A binder at this site on HesB, an Fe-S cluster assembly protein from Chloroflexota, faced two kinds of chemistry at once. A helix presented charged and polar side chains, which are costly to strip of water unless they find partners, while neighboring strands presented hydrophobic side chains and backbone groups available for hydrogen bonding.

Target sequence: MSIEVTDNAKMELLKTLERLSLEDGQYLRLTTPPSWTGPGDFGIVLDTEQDFDTKIEFNEQVVLLINEQLLSQYEKVIFDFKETPEGLSFALDIY

Starting nanobody sequence: QVQLQESGGGLVQAGGSLRLSCAASGRTSSIDEMAWFRQTPGKEREFVAAINRAGSFSLYADSVKGRLTISRGNAKNTVSLQMNVLKPDDTAVYYCAAVSDLSSKEYDYWGQGTQVTVSS

The predicted pose of the binder on its target:
């Protein structure tokens, strides 16, 4: 089991946090099915820290929470922010 | 350069549904992300949901996940907020917002808001 959160993704997550102006103790959480019930294969939910969360940091800030449950679903994933045919977007690449 | 106009607000009983829409006009090809916020009197605006240009990625506040769904319209110039199982606490003015430069630390454009009132 491994996950990589690229520097591109971390930078964009930091900008997202700044746009949202979250309260202390609120974080962004990467979510996949079945916990993710919105459109697409993954999404982000605002949440508080929970047991077994991995904290992803950038510039001394926590920019993303990833729970052990998500890590156990996949063998290898990369969470990136990159160009796609429809523009720049977060992407979760599963291998 | 971008104008946003919300519609679809109104009065609904608790447990009911509403669908809000936001239409963007002007230089809409530059919009990278659109979002919904809401505000009750005397409180700061609260993030609700956001969606990227492609509709392939979305973000939700914890308080609304599973009940509210953001989506892009066919032309990508419209976003909708499907609101189900509404609660009195969802009563607020709902604002559409957009960012045209992902390097921005703030949403660049805002609509005038549409009132949603949920009665018990």
């Amino acid at each position: 089991m491994s996950i990589e959160v690229t520097d591109n993704a971390k930078m964009e997550l930091l900008k997202t946090l700044e746009r949202l102006s979250l309260e202390d103790g609120q974080y962004l959480r990467l979510t996949t099915p079945p916990s993710w019930t919105g459109p697409g294969d993954f999404g982000i939910v605002l949440d508080t820290e929970q047991d077994f969360d991995t904290k992803i940091e950038f510039n001394e800030q926590v920019v993303l929470l990833i729970n052990e449950q998500l890590l156990s679903q996949y063998e290898k994933v990369i969470f990136d922010f990159k160009e796609t045919p429809e523009g720049l977007s977060f992407a979760l690449d599963i291998y | 350069q971008v104008q946003l106009q919300e519609s679809g607000g109104g009065l609904v009983q608790a447990g009911g549904s509403l669908r809000l829409s936001c239409a963007a006009s002007g230089r809409t090809s530059s919009i990278d992300e659109m979002a919904w916020f809401r505000q009750t009197p005397g409180k700061e605006r609260e993030f609700v949901a956001a969606i990227n240009r492609a509709g392939s990625f979305s973000l939700y506040a914890d308080s609304v996940k599973g009940r509210l769904t953001i989506s892009r319209g066919n032309a990508k110039n419209t976003v909708s907020l499907q609101m189900n199982v509404l609660k009195p606490d969802d009563t607020a003015v709902y604002y559409c917002a957009a960012v045209s430069d992902l390097s921005s630390k703030e949403y660049d454009y805002w609509g005038q808001g549409t009132q949603v009132t949920v009665s018990s």

Residues were numbered sequentially along each chain, not by an antibody scheme. Every effect described rested on a model's rating of the predicted interface, so structures and outcomes alike were computed rather than measured.

At the start, the binder's CDR2 and adjoining framework lay along the target's I44–L46 strand, while CDR1 and CDR3 met the helix around target R19. Each candidate was made by mutating the working design, the best nanobody so far, and was compared with it.

## Candidate 1: E33A and S104H

Together, E33A in CDR1 and S104H in CDR3 were predicted to impair binding severely. Binder E33 had formed a salt bridge with target R19, and binder S104 a backbone hydrogen bond to the same arginine. The variant could not be placed reliably. Alanine cannot pair with a charge, but the blame could not be divided between the mutations.

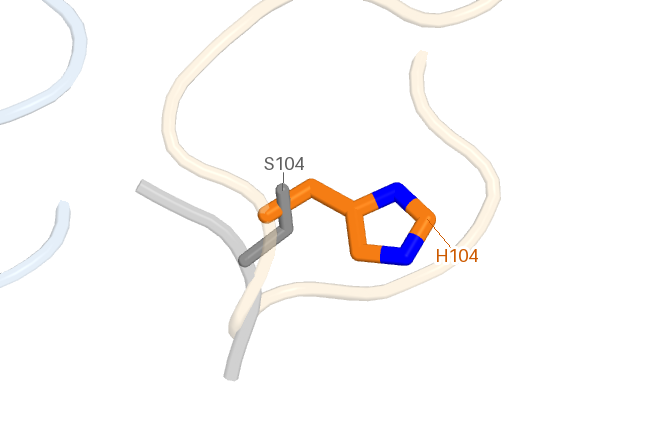
S104H, with no target residue near enough to draw; in close-ups the old side chain is gray, the new one orange and target residues blue. Only one of the repeated predictions is pictured each time, with dashes for its possible hydrogen bonds; the text follows the consensus of the predictions, so the two can differ.

## Candidate 2: Y107F

Y107F in CDR3 gave a poorer predicted binder. The tyrosine had rested against target R19, and phenylalanine retains its ring without the hydroxyl. No dependable pose emerged, so the hydroxyl's role remained unexplained.

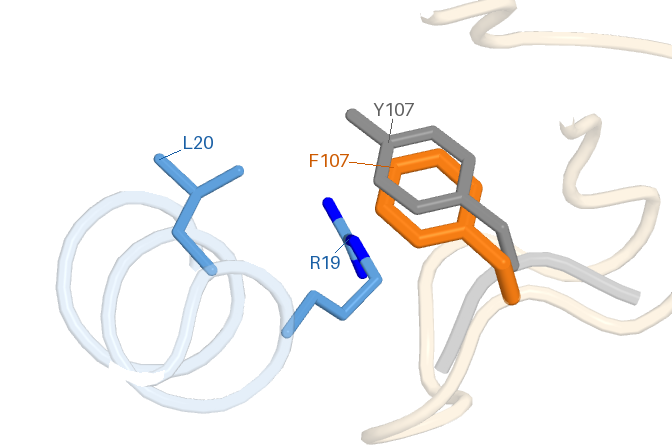
Y107F with target R19 and L20.

## Candidate 3: E33R

E33R was predicted to diminish binding sharply. It put a positive charge where glutamate had paired with target R19. The model settled on no convincing complex, plausibly because attraction had become repulsion.

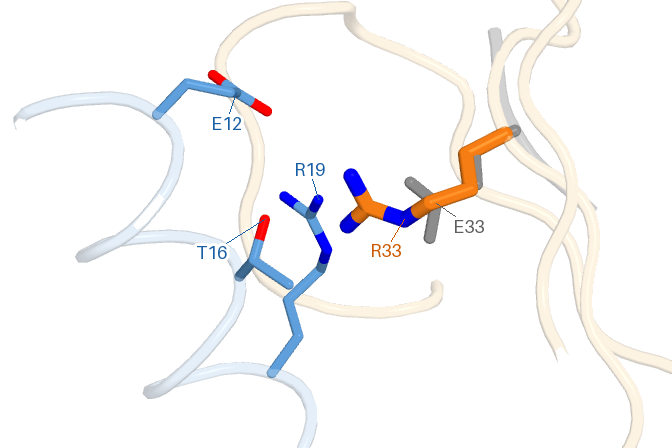
E33R laid onto the earlier design's pose, with target E12, T16 and R19.

## Candidate 4: S56N

S56N in CDR2 was predicted to boost binding greatly, and the variant became the working design. Serine had only grazed target S89, whereas the longer asparagine hydrogen-bonded to it, which may have contributed to the gain. In CDR3, binder V99 came to rest on target R19, and binder L102 left target F81.

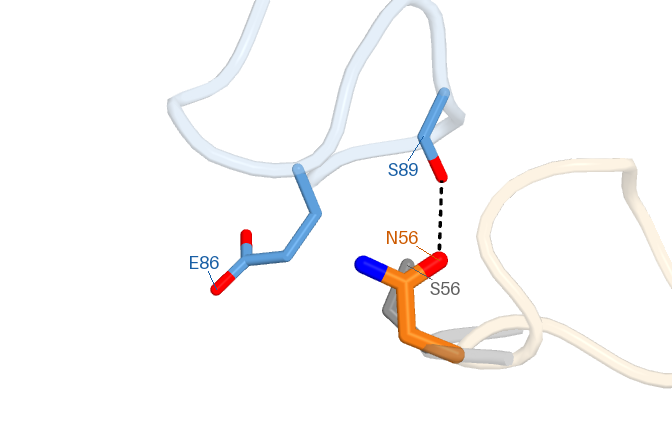
S56N with target E86 and S89.

## Candidate 5: E33Q and S104Y

The combination of E33Q and S104Y was a much poorer predicted binder. Glutamine hydrogen-bonded to target T16 and R19 but could not supply the salt bridge, while tyrosine preserved the backbone bond to R19. Binder L59 gained contact with target V45, and binder F57 lost target G43. The missing charge was the likelier cause, although the tyrosine could not be cleared.

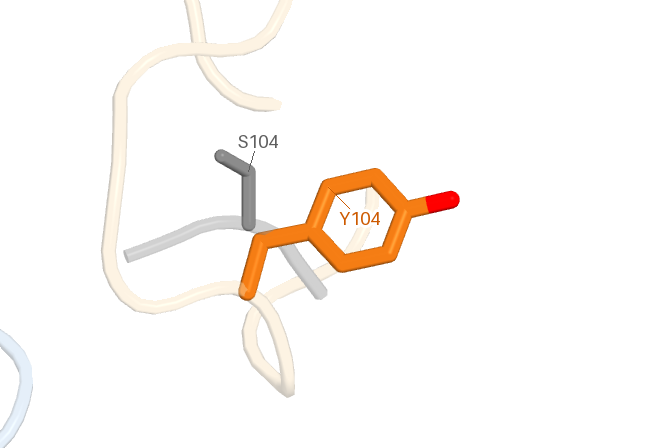
S104Y, with no target residue close enough to be drawn.

## Candidate 6: F57L

F57L in CDR2 was predicted to improve binding and was carried forward. Phenylalanine had spread across target F42, G43, I44 and F90; leucine touched only I44, and the pose shifted. Binder N56 now lay against target F42 and formed a backbone-to-backbone hydrogen bond with I44, while binder S58 met target W36. Binder N52 and N56 gave up their bonds to target S89, and binder A54 left target E86. The smaller side chain apparently let CDR2 settle more favorably along the strand.

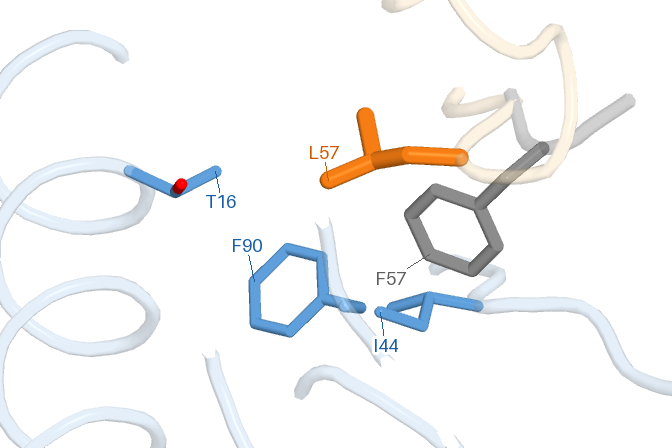
F57L with target T16, I44 and F90, the old binder laid onto the new pose.

## Candidate 7: L57Y

L57Y made a far poorer predicted binder. Tyrosine reached target F42 and F90 as well as I44, and the earlier contacts of binder N52 and A54 returned. However, binder N56 lost its hold on target F42 and I44, binder K65 lost a hydrogen bond to the backbone of target L46, and binder D62 approached the like-charged target D47. An aromatic ring here seemed to gain its own packing at the expense of backbone bonds along the strand.

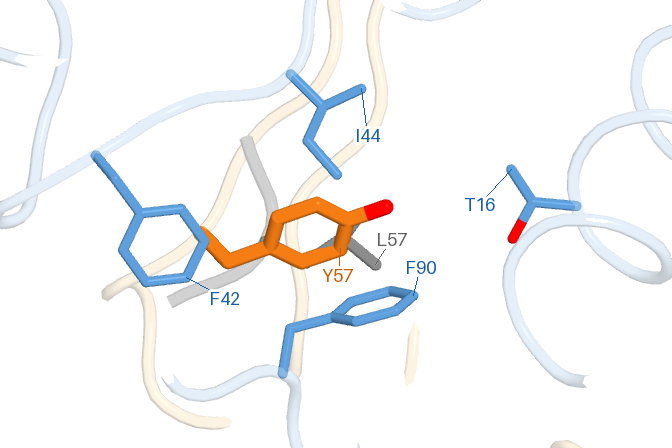
L57Y with target T16, F42, I44 and F90, the old binder laid onto the new pose.

## Candidate 8: D101N

D101N in CDR3 left predicted binding essentially unchanged and was not retained. Neither aspartate nor asparagine touched the target consistently, which probably explained why removing the charge mattered so little.

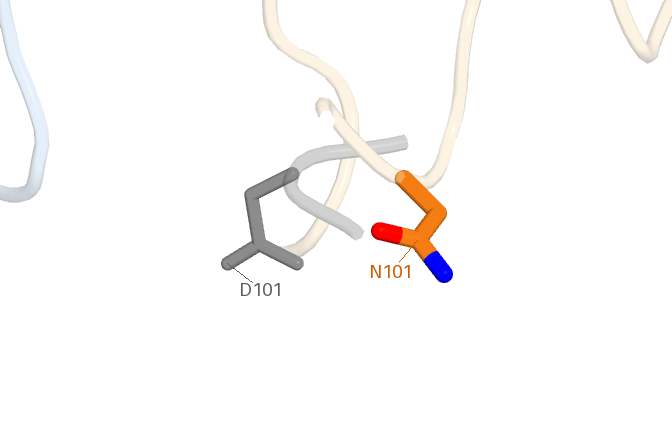
D101N, with no target residue within drawing range.

## Candidate 9: L57A and Y107K

L57A with Y107K was predicted to impair binding heavily. Leucine had covered target I44, and tyrosine had lain against target R19 and L20. No trustworthy pose remained. Either the lost hydrophobic surface or a lysine beside the target's arginine could have been responsible.

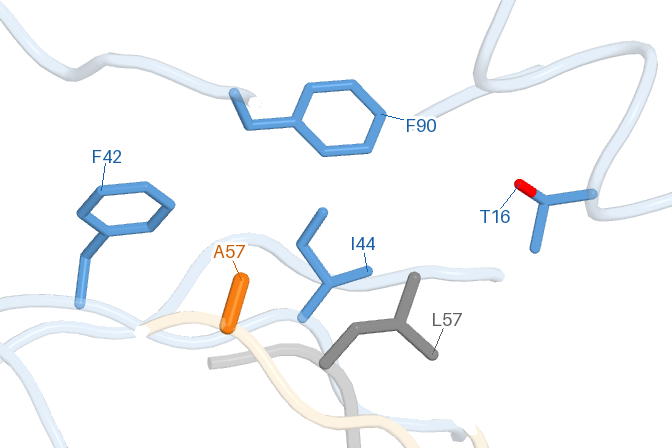
L57A with target T16, F42, I44 and F90.

## Candidate 10: S58A and L102P

S58A in CDR2 and L102P in CDR3 together yielded a better predicted binder, which became the working design. Alanine kept serine's packing on target W36 and its backbone bond with target I44. Proline brushed target L88, where leucine had by then lacked any steady contact. Nearby, binder D101 gained packing on L88 and binder S103 a hydrogen bond to target E12. Proline may have stiffened CDR3 in a useful shape, but neither mutation could be credited alone.

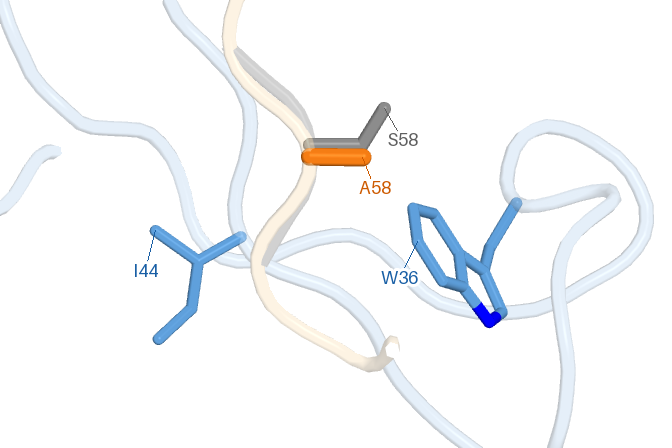
S58A with target W36 and I44.

## Candidate 11: E33A

On its own, E33A was predicted to diminish binding. The salt bridge to target R19 vanished, and alanine found no lasting partner. Binder N56, L57 and P102 picked up contacts with target S89, T16 and K15, respectively, while binder L59, D101 and S103 lost those with target I44, L88 and E12. This single substitution supported the inference that the acid at position 33 mattered.

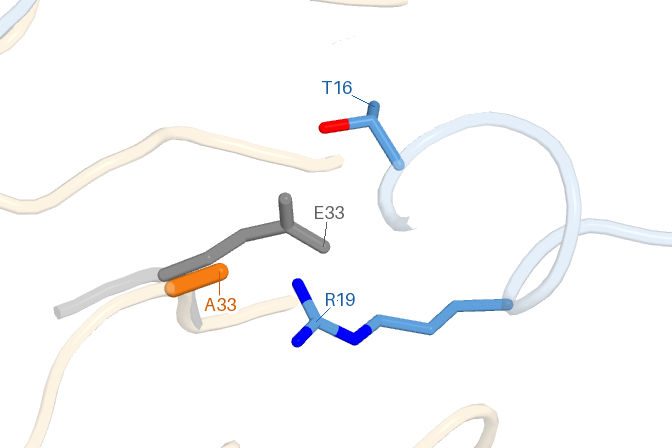
E33A with target T16 and R19.

## Candidate 12: A58P

Predicted binding was greatly impaired by A58P. Alanine had touched target W36 and paired its backbone with target I44. Proline lacks an amide hydrogen and restricts backbone geometry, so it probably disrupted that pairing, although no reliable pose was available to confirm this.

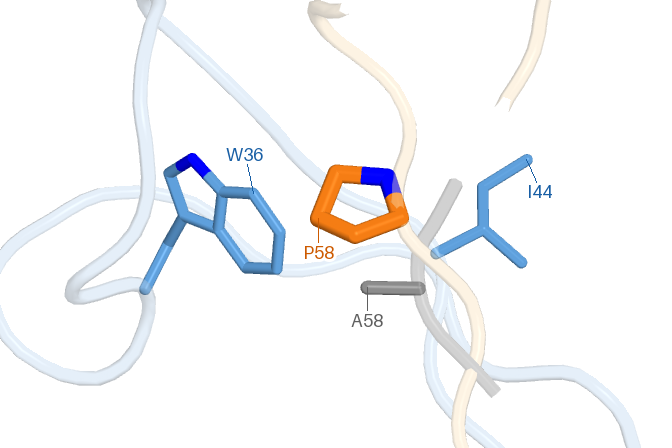
A58P with target W36 and I44.

## Candidate 13: A58S and L59F

The CDR2 pair A58S and L59F produced a much poorer predicted binder, with no well-defined pose. Binder L59 had nestled among target L28, I44, V45 and L46. Because serine at 58 had made the same contacts as alanine in earlier designs, suspicion fell on phenylalanine crowding this hydrophobic patch, though its effect was not isolated.

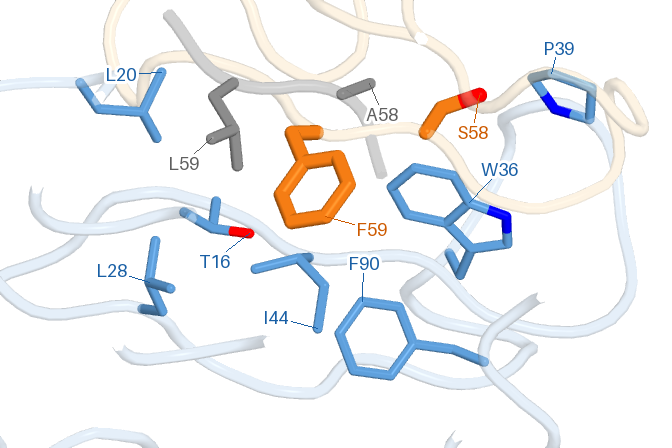
L59F and A58S with target T16, L20, L28, W36, P39, I44 and F90.

## Candidate 14: V99G

V99G in CDR3 was predicted to diminish binding substantially. Valine had packed against target R19, whereas glycine made no stable contact. Binder S103 also lost its hydrogen bonds to target E12 and K15, although binder E33 gained one to target T16. The valine may therefore have both cushioned the arginine and supported the loop.

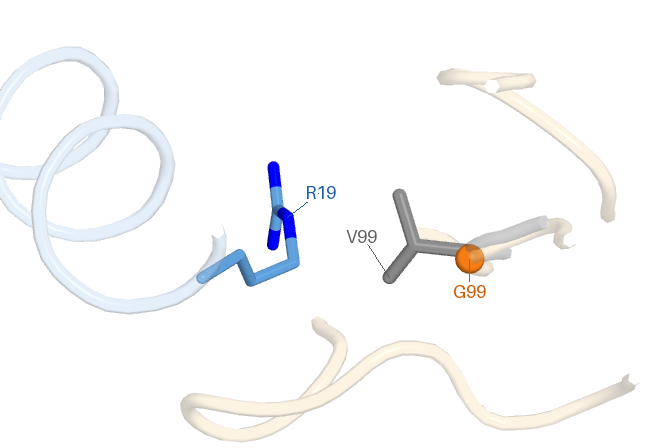
V99G with target R19.

## Candidate 15: S104T

S104T had no appreciable effect on predicted binding, and serine was kept. Threonine made the same backbone hydrogen bond to target R19, and its extra methyl group appeared to be tolerated without adding anything.

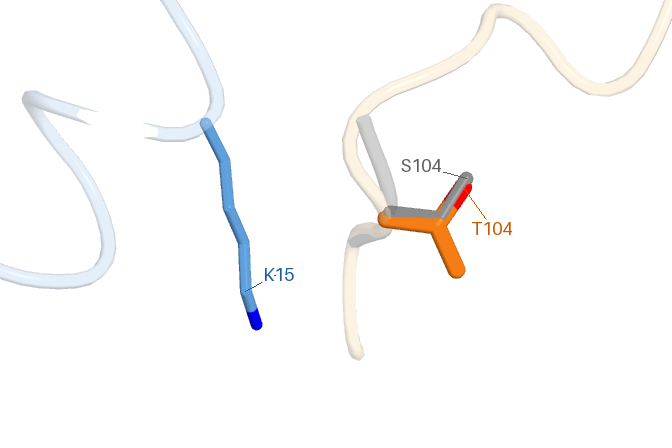
S104T with target K15.

## Candidate 16: L59Q

L59Q was predicted to impair binding drastically, and the complex could no longer be modelled with confidence. Glutamine is close to leucine in size but polar. Among target L28, I44, V45 and L46, its amide would probably have shed water without finding good hydrogen-bond partners.

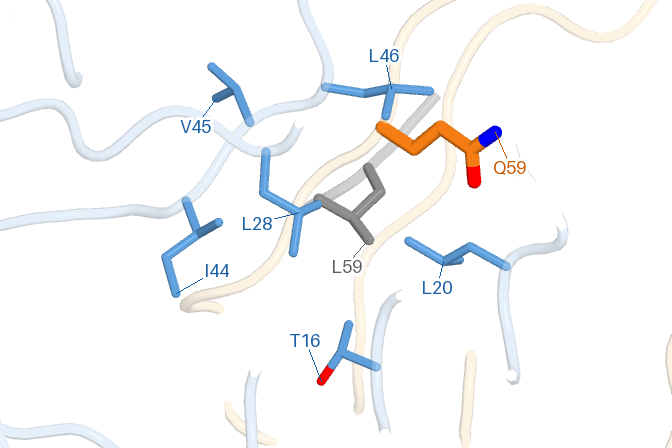
L59Q with target T16, L20, L28, I44, V45 and L46.

## Candidate 17: D101R

With D101R, predicted binding stayed about level, so the working design stood. Aspartate's packing on target L88 gave way to a hydrogen bond from arginine to that residue's backbone. As with D101N, charge at this position seemed unimportant.

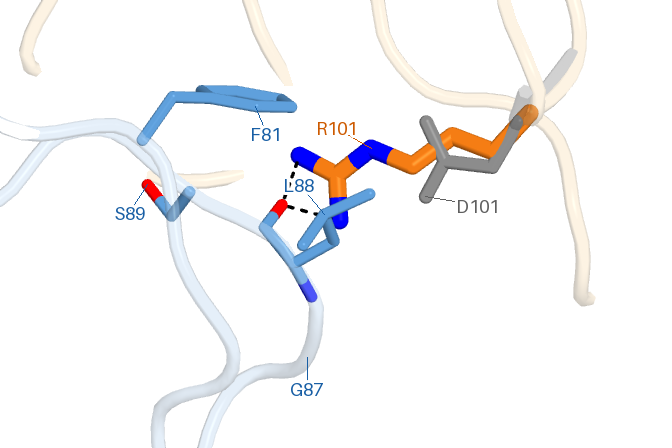
D101R with target F81, G87, L88 and S89.

## Candidate 18: N56S

The reversion N56S was a poorer predicted binder. Serine retained both the packing on target F42 and the backbone bond with target I44, so the contacts did not explain the decline. Asparagine was thus preferred both before and after the pose shifted, and its early bond to target S89 could not have been the whole reason.

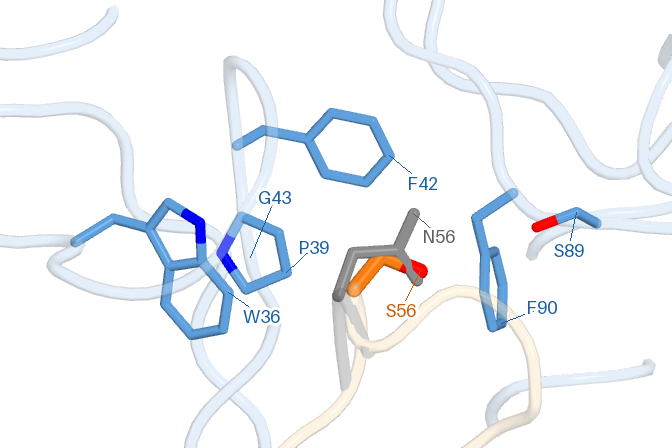
N56S with target W36, P39, F42, G43, S89 and F90.

## What the predictions favored

The best design overall was candidate 10, which carried S56N, F57L, S58A and L102P. It was a far better predicted binder than the starting nanobody, and its interface was modelled with confidence.

Final nanobody sequence: QVQLQESGGGLVQAGGSLRLSCAASGRTSSIDEMAWFRQTPGKEREFVAAINRAGNLALYADSVKGRLTISRGNAKNTVSLQMNVLKPDDTAVYYCAAVSDPSSKEYDYWGQGTQVTVSS

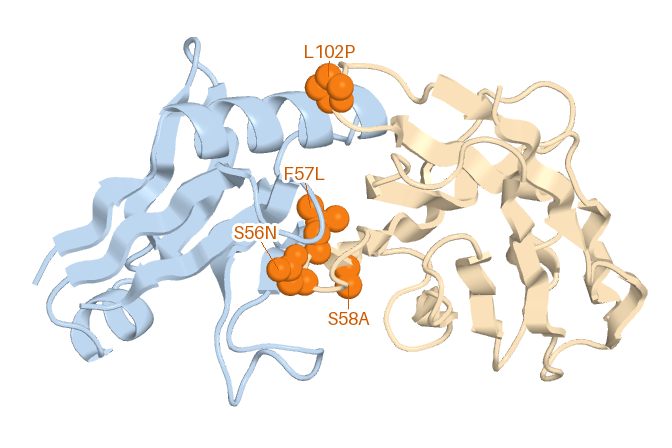
The final complex, with the target pale blue, the binder pale orange and side chains differing from the start shown as orange spheres.

Along the target's strand, the predictions favored backbone pairing with I44, supported by side chains of modest size. In the binder, this meant asparagine rather than serine at 56, leucine rather than an aromatic residue at 57, alanine or serine but not proline at 58, and leucine at 59 against the hydrophobic patch. Binder F47 and K65 extended the interface to target L46, though neither was varied.

On the helix, the predictions favored surrounding target R19 with an acid at binder position 33, valine at 99, tyrosine at 107 and backbone hydrogen bonds from 104 and 105. Proline at 102 was favored only as tested, alongside alanine at 58. Position 101 tolerated changes of charge, and 104 accepted threonine.

The changes to avoid, by these predictions, were removing or reversing the charge facing target R19, stripping away the valine or the tyrosine hydroxyl beside it, placing a polar group in the hydrophobic patch, and introducing bulk or backbone constraints likely to disturb pairing with the strand.